Engineer: The target is a bacterial TIGR02450 family Trp-rich protein, or possibly one domain of it: MAKKKQKFPYLVGSKWTAQQKVDGWRHFVVVNRKNEGKWLFAEMVAACDPNVRFWLNAKLLKDRSQWQAGWQSLKDLAELNELATGEY

The starting binder is an antibody Fv: VH: EVQLVQSGAEVKKPGESLKISCKGSGYNFADDDIGWVRQMPGKGLEWMGIIFPVVSETRYSPSFQGQVTISADKSITTAYLQWSSLKASDTAMYYCARLDFDTHESYWGQGTLVTVSS VL: DIVMTQTPLSSPVTLGQPASISCRSSQSLYENEELNVLSWLQQRPGQPPRLLIYDASDRFSGVPDRFSGSGAGTDFTLKISRVEAEDVGVYYCMQIKDLPATFGGGTKVEIK

The two are predicted to dock like this:
């Protein structure tokens, strides 16, 4: 059976892996959003430490050199990076 | 299969406290978020708020901020909605919904009728 | 908050005839240029809401193909091609693009 391409996650509730640790963590959840001018910000909270939180310009989540969708292991992240010619 | 089972109907008096529950099964509770929705008798649906269980974060609709508490216990895959002091105007049906932000689908509990009267 | 406006308030239809329900949002529901964060729910009499359509046009599992959704941005439509007795109930549009989530006021579909 063939799997359909997974849909891009809704921003609120989405899960992300940082390519480089941010404040010691890689796995984050978006728990809120806000507009400032023409830019959209996502509130990122570390999955394992809710005290690690910050607002991120959501455009950066499309930058595969900084973020990958889903909570990825380091092994899976390396594989996805080798395939990273595509966009969401 | 995804199932959301809510606690049974409640009949209460004004000023009493109440905690109702929504138990999820058939999915990883930490992967998805739980919203709460009020439906007053004969009225439409109103969003109350959402909890993100993995990080224990809540976000309330402004109308419900400070009026209710949303919480979760991941160890028993259960979300809660609670009042410290019920009012007659809290009489309504209350639904929980599992929101799957990866598939964009939602799954709804059967509802809990709360009746508050003197 | 994103305001969702549904019309009509009530839609009495003859069995086997089509019904059409409109939903308008006060802000665009586009996300990532092609994804419309809009769902349609059905609430039959005495029952909880159930998901019919997500992403404006995708049918949820087990939903008959007589239900279809269309639209984009701020204007969305739910159509029932041939109304059956089991389709009686109230239909809501819902957005979860921005918090708080919001619902349309509901459209009652009934057999006349």
């Amino acid at each position: 059976m063939a799997k359909k391409k997974q849909k891009f996650p809704y921003l609120v509730g989405s899960k992300w892996t940082a390519q480089q640790k941010v404040d010691g963590w890689r796995h984050f959840v978006v728990v809120n959003r806000k507009n400032e001018g023409k830019w959209l910000f996502a509130e990122m909270v570390a999955a394992c430490d809710p005290n690690v939180r910050f607002w991120l310009n959501a455009k950066l989540l499309k930058d595969r050199s900084q973020w990958q969708a889903g909570w990825q292991s380091l092994k899976d992240l390396a594989e996805l990076n080798e395939l990273a010619t595509g966009e969401y | 299969e995804v199932q959301l089972v809510q606690s049974g109907a409640e009949v209460k008096k004004p000023g009493e406290s109440l905690k109702i529950s929504c138990k999820g099964s058939g999915y990883n509770f930490a992967d998805d978020d739980i919203g709460w929705v009020r439906q007053m008798p004969g009225k439409g649906l109103e969003w109350m708020g959402i909890i993100f269980p993995v990080v224990s974060e809540t976000r309330y609709s402004p109308s419900f901020q400070g009026q209710v508490t949303i919480s979760a216990d991941k160890s028993i895959t259960t979300a809660y909605l609670q009042w410290s002091s019920l009012k007659a105007s809290d009489t309504a049906m209350y639904y929980c919904a599992r929101l799957d932000f990866d598939t964009h689908e939602s799954y709804w509990g059967q509802g809990t009728l709360v009746t508050v009267s003197s | 908050d994103i305001v969702m406006t549904q019309t009509p308030l009530s839609s009495p239809v003859t069995l086997g005839q089509p019904a059409s329900i409109s939903c308008r949002s006060s802000q665009s529901l586009y996300e990532n240029e092609e994804l419309n964060v809009l769902s349609w729910l059905q609430q039959r009499p005495g029952q909880p809401p159930r998901l019919l359509i997500y992403d404006a046009s995708d049918r949820f599992s087990g939903v008959p193909d007589r239900f279809s959704g269309s639209g984009a941005g701020t204007d969305f439509t739910l159509k029932i091609s041939r109304v059956e007795a089991e389709d009686v109930g109230v239909y809501y549009c819902m957005q979860i693009k921005d918090l708080p989530a919001t619902f349309g006021g509901g459209t009652k579909v009934e057999i006349k």

Where do they meet?

Analyst: The light chain, LC, lies against the target loop from Lys7 to Val12 and reaches Arg33 on a strand. The heavy chain, HC, shares that loop and covers target strand residues including Gly13, Lys15, Val31 and Val45. Binder residues carry their chain label, and numbering is sequential along each chain. Every effect rests on how a structure prediction model rates the interface, so structures and outcomes are computed, not measured.

Engineer: Taking the start as the parent sequence, what happens with threonine in place of LC Ile96 and arginine in place of LC Leu99?

Analyst: That mutant is less likely to bind, by the model. In the parent, LC Ile96 rests on target Tyr10 and LC Leu99 on target Val12. The mutant has no reliable placement. Polar groups probably suit these hydrophobic contacts poorly, but neither mutation can be blamed alone.

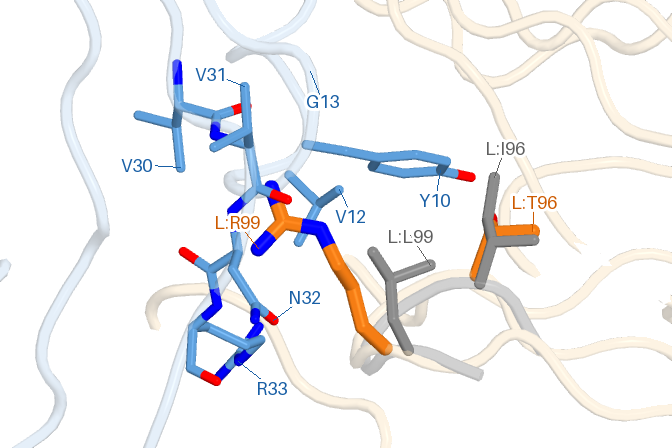
LC Thr96 and Arg99 are laid onto the parent's pose near target Tyr10 and Val12, with old side chains gray, new ones orange and target residues blue. Throughout, dashed lines are the polar contacts of just the one model drawn; the text follows the consensus of the predictions, so the two can differ.

Engineer: What about threonine in place of LC Asp58?

Analyst: The predicted chance of binding is about the same. LC Asp58 forms a salt bridge with target Lys7, whereas threonine makes no lasting contact, and the bridge from LC Asp55 to that lysine goes too. These charge pairs seem dispensable here. The parent sequence changes only for an improvement, so it stays.

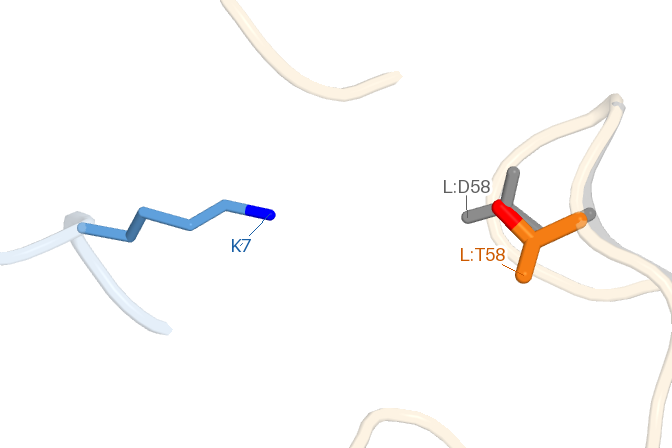
Threonine in place of LC Asp58 is shown with target Lys7.

Engineer: And tryptophan in place of LC Lys97?

Analyst: By the model, binding is no more or less likely. Both residues lie against target Arg33 and hydrogen-bond to it through their backbone, which needs no particular side chain. Tryptophan removes a positive charge beside that arginine, while LC Leu35 loses contact with target Tyr10.

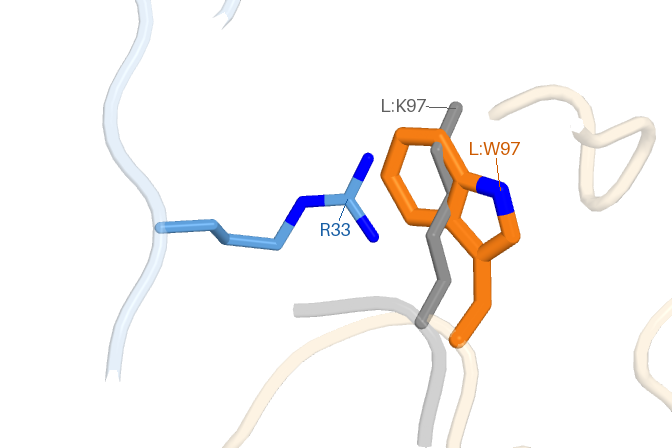
Tryptophan in place of LC Lys97 is shown with target Arg33.

Engineer: How does glycine in place of HC His104 fare?

Analyst: It leaves the modelled likelihood of binding much as it is. The histidine sits against target Lys7 and Tyr10 and hydrogen-bonds to the backbone of target Phe8, while glycine only grazes the tyrosine. Elsewhere, LC Asp55 gains contact with that tyrosine and LC Asp58 loses its salt bridge. The contacts don't explain why so much can go at no evident cost.

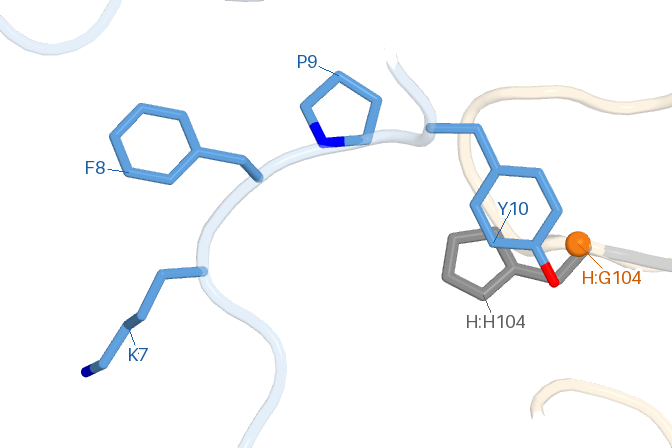
Glycine in place of HC His104 appears beside target Lys7 through Tyr10.

Engineer: What does arginine in place of LC Glu31 do?

Analyst: The model makes this mutant less likely to bind. The glutamate forms a salt bridge with target Arg33 and a hydrogen bond to the backbone of target Leu11. No dependable pose emerges with arginine. Reversing the charge plausibly turns attraction to target Arg33 into repulsion.

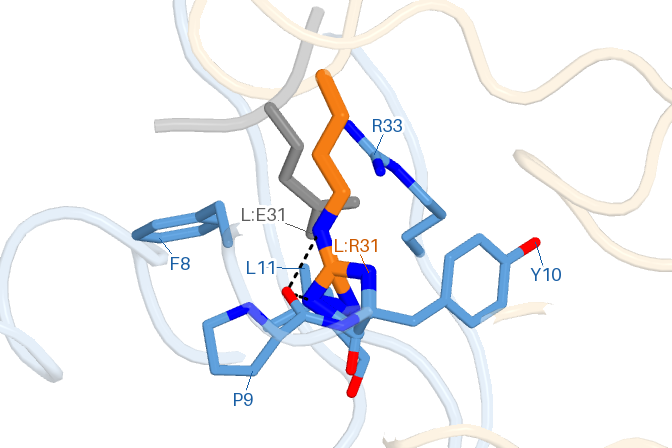
Arginine in place of LC Glu31 is drawn with target Tyr10, Leu11 and Arg33.

Engineer: And next door, arginine in place of LC Asn32?

Analyst: Predicted binding is essentially unchanged. Asparagine touches target Phe8 and hydrogen-bonds to target Lys62. Arginine keeps only the contact with the phenylalanine, which suggests that the hydrogen bond adds little.

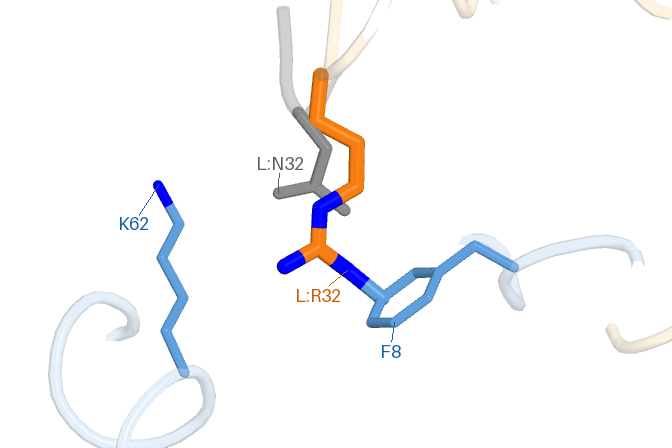
Arginine in place of LC Asn32 is shown with target Phe8 and Lys62.

Engineer: What comes of glutamate in place of HC Val55?

Analyst: Binding becomes less likely, by the model. The valine nestles against target Val45 and Ala47, and the mutant cannot be placed with confidence. A carboxylate on that nonpolar patch would probably give up water without finding a partner.

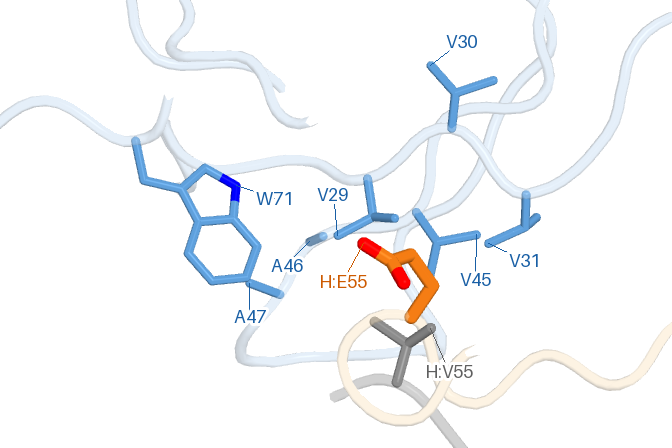
Glutamate in place of HC Val55 is laid onto the parent's pose near target Val29, Val45 and Ala47.

Engineer: What about asparagine in place of HC Asp33?

Analyst: This mutant is more likely to bind, by the model, and becomes the parent sequence. Both residues only brush target Gly13, so the contacts don't account for the gain. One possibility is that a neutral amide is easier than a charge to shelter near the target backbone.

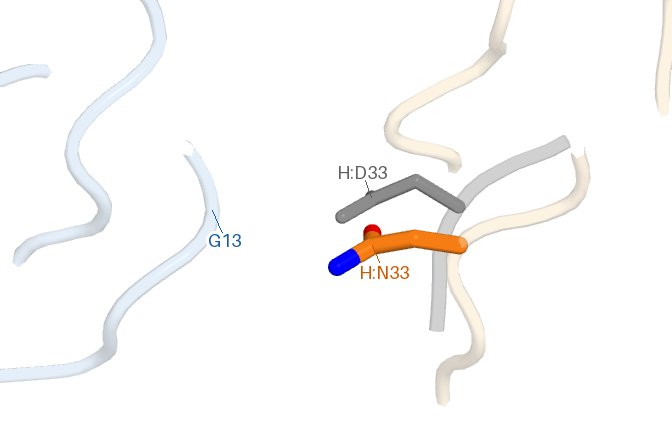
Asparagine in place of HC Asp33 appears beside target Gly13.

Engineer: On that parent, how about aspartate in place of LC Asn32 with leucine in place of LC Lys97?

Analyst: The model finds it about as likely to bind, so neither mutation is kept. Aspartate gives up the asparagine's contacts with target Phe8 and Lys62. Leucine still lies against target Arg33, without the like charge or the backbone hydrogen bond. New contacts may compensate: HC Arg59 meets target Val31, and LC Glu31 meets target Tyr10 and Leu11.

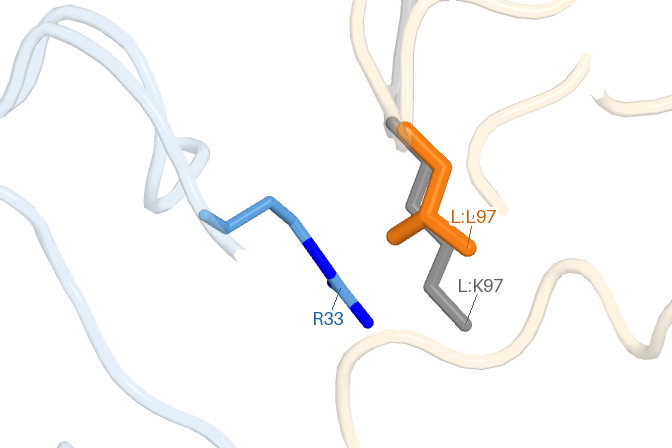
Leucine in place of LC Lys97 is shown with target Arg33.

Engineer: What happens with tryptophan in place of LC Asp55?

Analyst: It is far less likely to bind, by the model. The aspartate pairs with target Lys7 and both touches and hydrogen-bonds to target Tyr10. The mutant has no trustworthy pose. Since the salt bridge disappears harmlessly in the LC Thr58 mutant, the likelier causes are the bulk of the indole or the lost bond to the tyrosine.

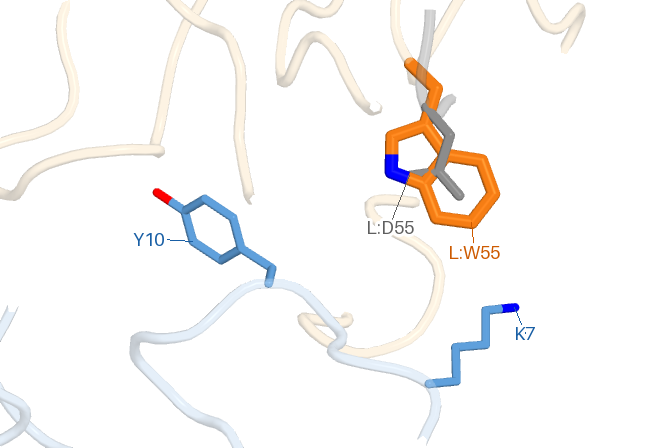
Tryptophan in place of LC Asp55 is drawn with target Lys7 and Tyr10.

Engineer: And serine in place of HC Phe52, together with asparagine in place of HC Arg59?

Analyst: The pair lowers the predicted likelihood of binding. HC Phe52 covers target Val12, Gly13 and Val31, while HC Arg59 forms a salt bridge with target Glu43, though it lies near the positive target Arg53. The mutant's placement is uncertain. Losing either the aromatic cover or the charge pair could be responsible.

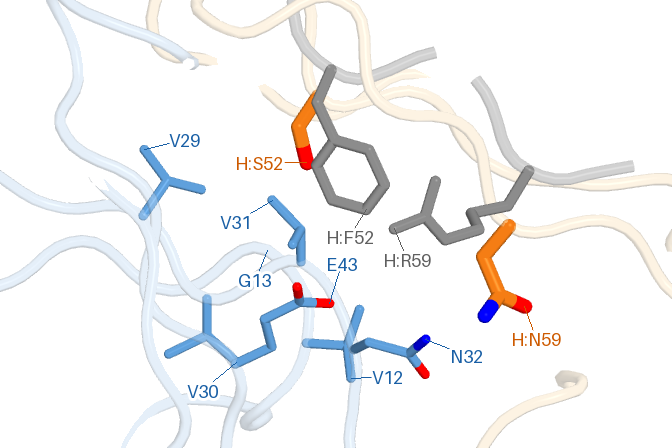
HC Ser52 and Asn59 are shown with target Val12, Gly13, Val31 and Glu43.

Engineer: How does threonine in place of LC Asp98 do?

Analyst: There is no real shift in the modelled chance of binding. Aspartate leans on target Arg33 and threonine hardly reaches it, so this contact appears to matter little.

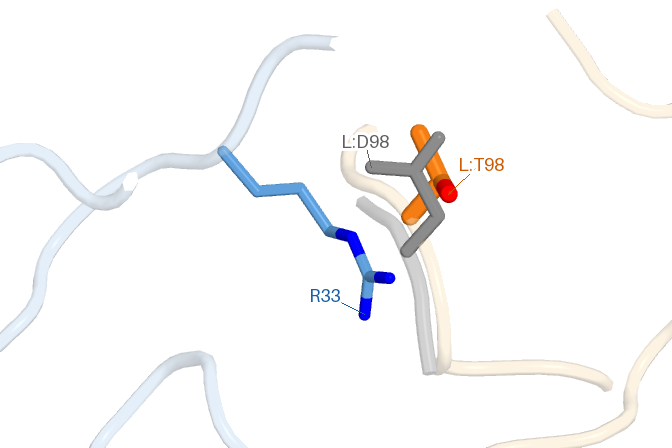
Threonine in place of LC Asp98 appears beside target Arg33.

Engineer: What about asparagine in place of HC Asp102?

Analyst: By the model, this mutant is far more likely to bind, and it is the new parent sequence. Aspartate only skims target Lys7, Pro9, Ser14 and Lys15. Asparagine settles against the last three and hydrogen-bonds to the backbone of target Lys15. Its amide can donate a hydrogen bond, which a carboxylate cannot, and that may allow the closer fit.

Other contacts shift too. HC Val55 reaches target Pro50, HC Phe101 reaches target Ser14, and HC Arg59 bonds to target Asn32 and no longer sits near target Arg53.

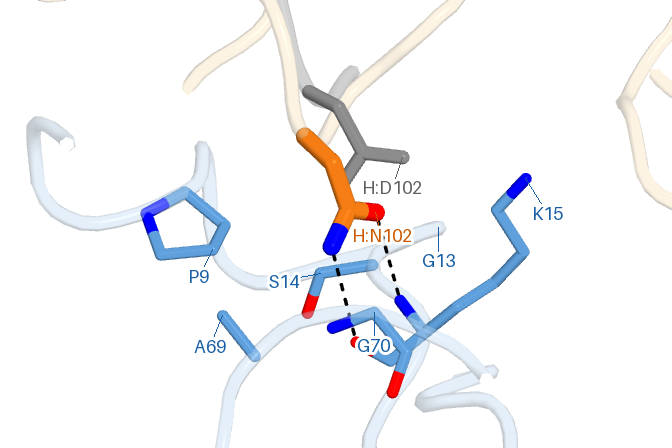
Asparagine in place of HC Asp102 is drawn with target Pro9, Ser14 and Lys15.

Engineer: What follows from isoleucine in place of HC Glu57 and methionine in place of HC Phe101?

Analyst: Together they make binding more likely in the model, and both join the parent sequence. Isoleucine gives up the glutamate's salt bridge with target Arg53, keeps contact with target Val31 and adds target Val45, while HC Val55 picks up target Ala47. Methionine retains the backbone hydrogen bond with target Tyr10 and the packing on target Tyr10, Gly13 and Ser14, but loses target Val12. A better hydrophobic match to the strand valines is plausible, though neither mutation is tested alone.

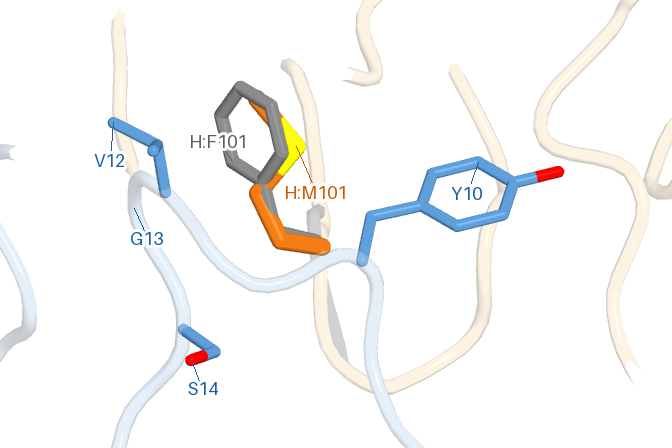
Methionine in place of HC Phe101 is shown with target Tyr10, Val12, Gly13 and Ser14.

Engineer: And leucine in place of HC Asn102?

Analyst: The predicted likelihood of binding falls sharply. Asparagine's close fit against target Pro9, Ser14 and Lys15 is lost, along with its hydrogen bond, and leucine merely grazes target Pro9 and Ala69. LC Glu34 also loses a hydrogen bond to the backbone of target Phe8. With both aspartate and leucine faring much worse, this position seems to need a neutral polar group, and removing the charge is not enough.

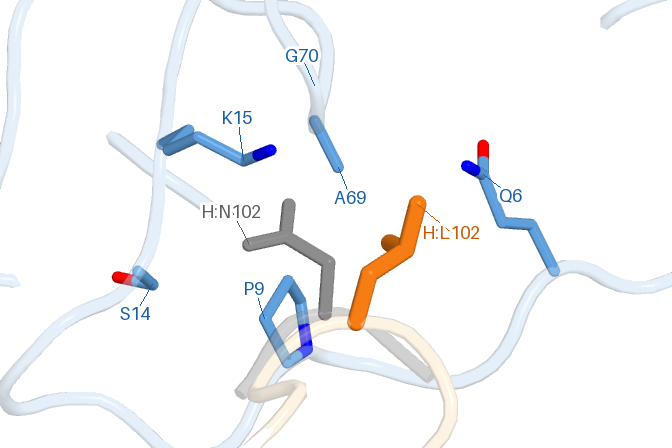
Leucine in place of HC Asn102 appears with target Pro9, Ser14, Lys15 and Ala69.

Engineer: What does tyrosine in place of LC Leu38 do?

Analyst: That mutant is less likely to bind, by the model. Either residue makes only glancing contact with target Tyr10, so direct contacts offer no explanation. The bond from LC Glu34 to target Phe8 is lost, perhaps because the larger ring disturbs the binder's own loop.

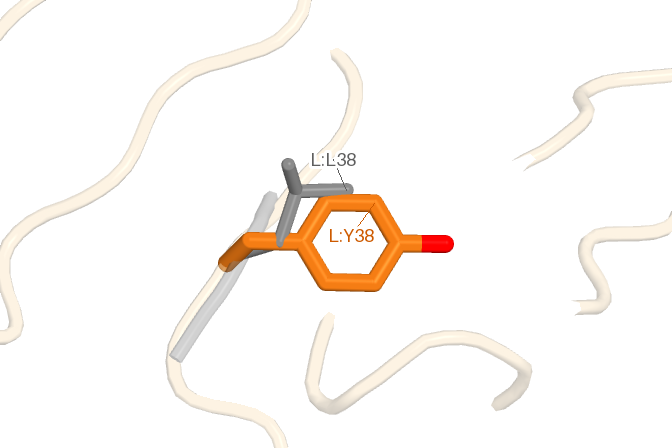
Tyrosine in place of LC Leu38 is shown with no target residue close enough to draw.

Engineer: How about tyrosine in place of HC Asp32?

Analyst: Modelled binding holds about level, and the parent sequence stays. The aspartate's salt bridge with target Lys15 gives way to a faint touch from tyrosine. The bridge may be worth little because water competes for both charges.

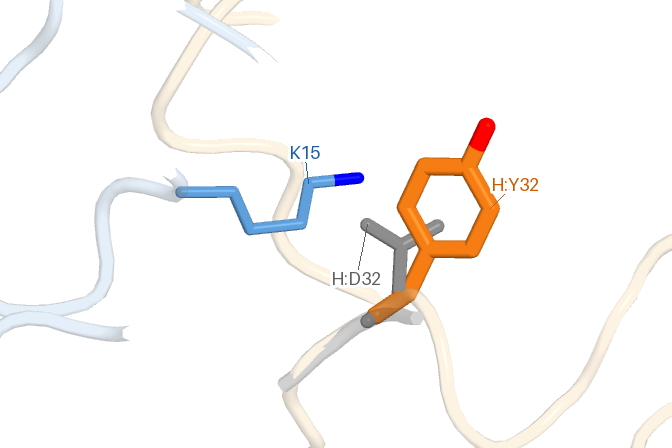
Tyrosine in place of HC Asp32 is drawn with target Lys15.

Engineer: And phenylalanine in place of HC Met101, with methionine in place of LC Val37?

Analyst: The model rates this mutant less likely to bind. Phenylalanine keeps the contacts of HC Met101 and regains target Val12, while LC Met37 lies on target Tyr10 as the valine does. Those contacts don't explain the drop. The longer LC side chain might crowd the tyrosine, or methionine might be better at HC position 101, but the pair cannot separate these ideas.

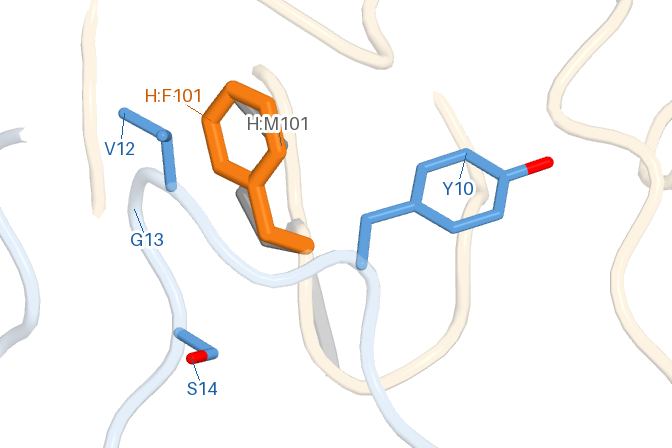
Phenylalanine in place of HC Met101 is shown with target Tyr10, Val12, Gly13 and Ser14.

Engineer: Which sequence comes out best overall?

Analyst: The one carrying HC Asn33, Ile57, Met101 and Asn102, with the LC unchanged. By the model, it is far more likely to bind than the start, and its interface is confidently predicted: VH: EVQLVQSGAEVKKPGESLKISCKGSGYNFADDNIGWVRQMPGKGLEWMGIIFPVVSITRYSPSFQGQVTISADKSITTAYLQWSSLKASDTAMYYCARLDMNTHESYWGQGTLVTVSS VL: DIVMTQTPLSSPVTLGQPASISCRSSQSLYENEELNVLSWLQQRPGQPPRLLIYDASDRFSGVPDRFSGSGAGTDFTLKISRVEAEDVGVYYCMQIKDLPATFGGGTKVEIK

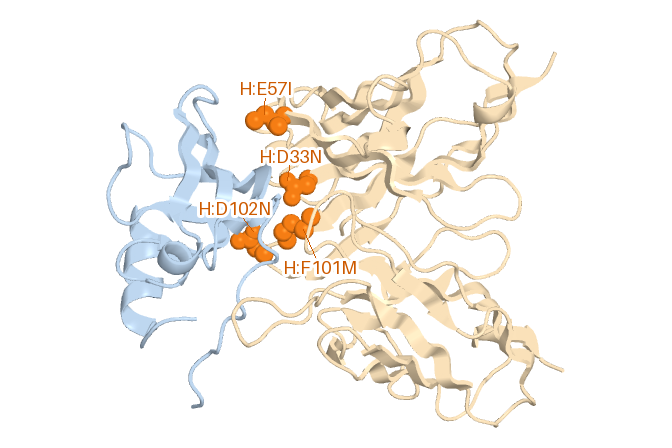
The whole complex shows the target in pale blue and the binder in pale orange, with side chains that differ from the start as orange spheres.

Engineer: So what does this target want from a binder?

Analyst: The predictions favor neutral amides facing the backbone of target Gly13 to Lys15. HC Asn102 has the clearest support, followed by HC Asn33, which hydrogen-bonds to the backbone of target Gly13 in the final complex.

They also favor nonpolar cover over target Val31, Val45 and Ala47, supplied by HC Phe52, Val55 and Ile57. Around target Tyr10 and Val12, they favor HC Met101 with its backbone hydrogen bond, and LC Val37, Ile96 and Leu99. Apart from HC Val55, the evidence for these nonpolar residues comes from paired mutations.

LC Glu31 near target Arg33 and the small, polar LC Asp55 near target Tyr10 look worth keeping. HC positions 32 and 104 and LC positions 32, 58, 97 and 98 tolerate the substitutions tried. The predictions disfavor aspartate or leucine at HC 102, a negative charge at HC 55, a positive one at LC 31, and bulky rings at LC 38 or 55.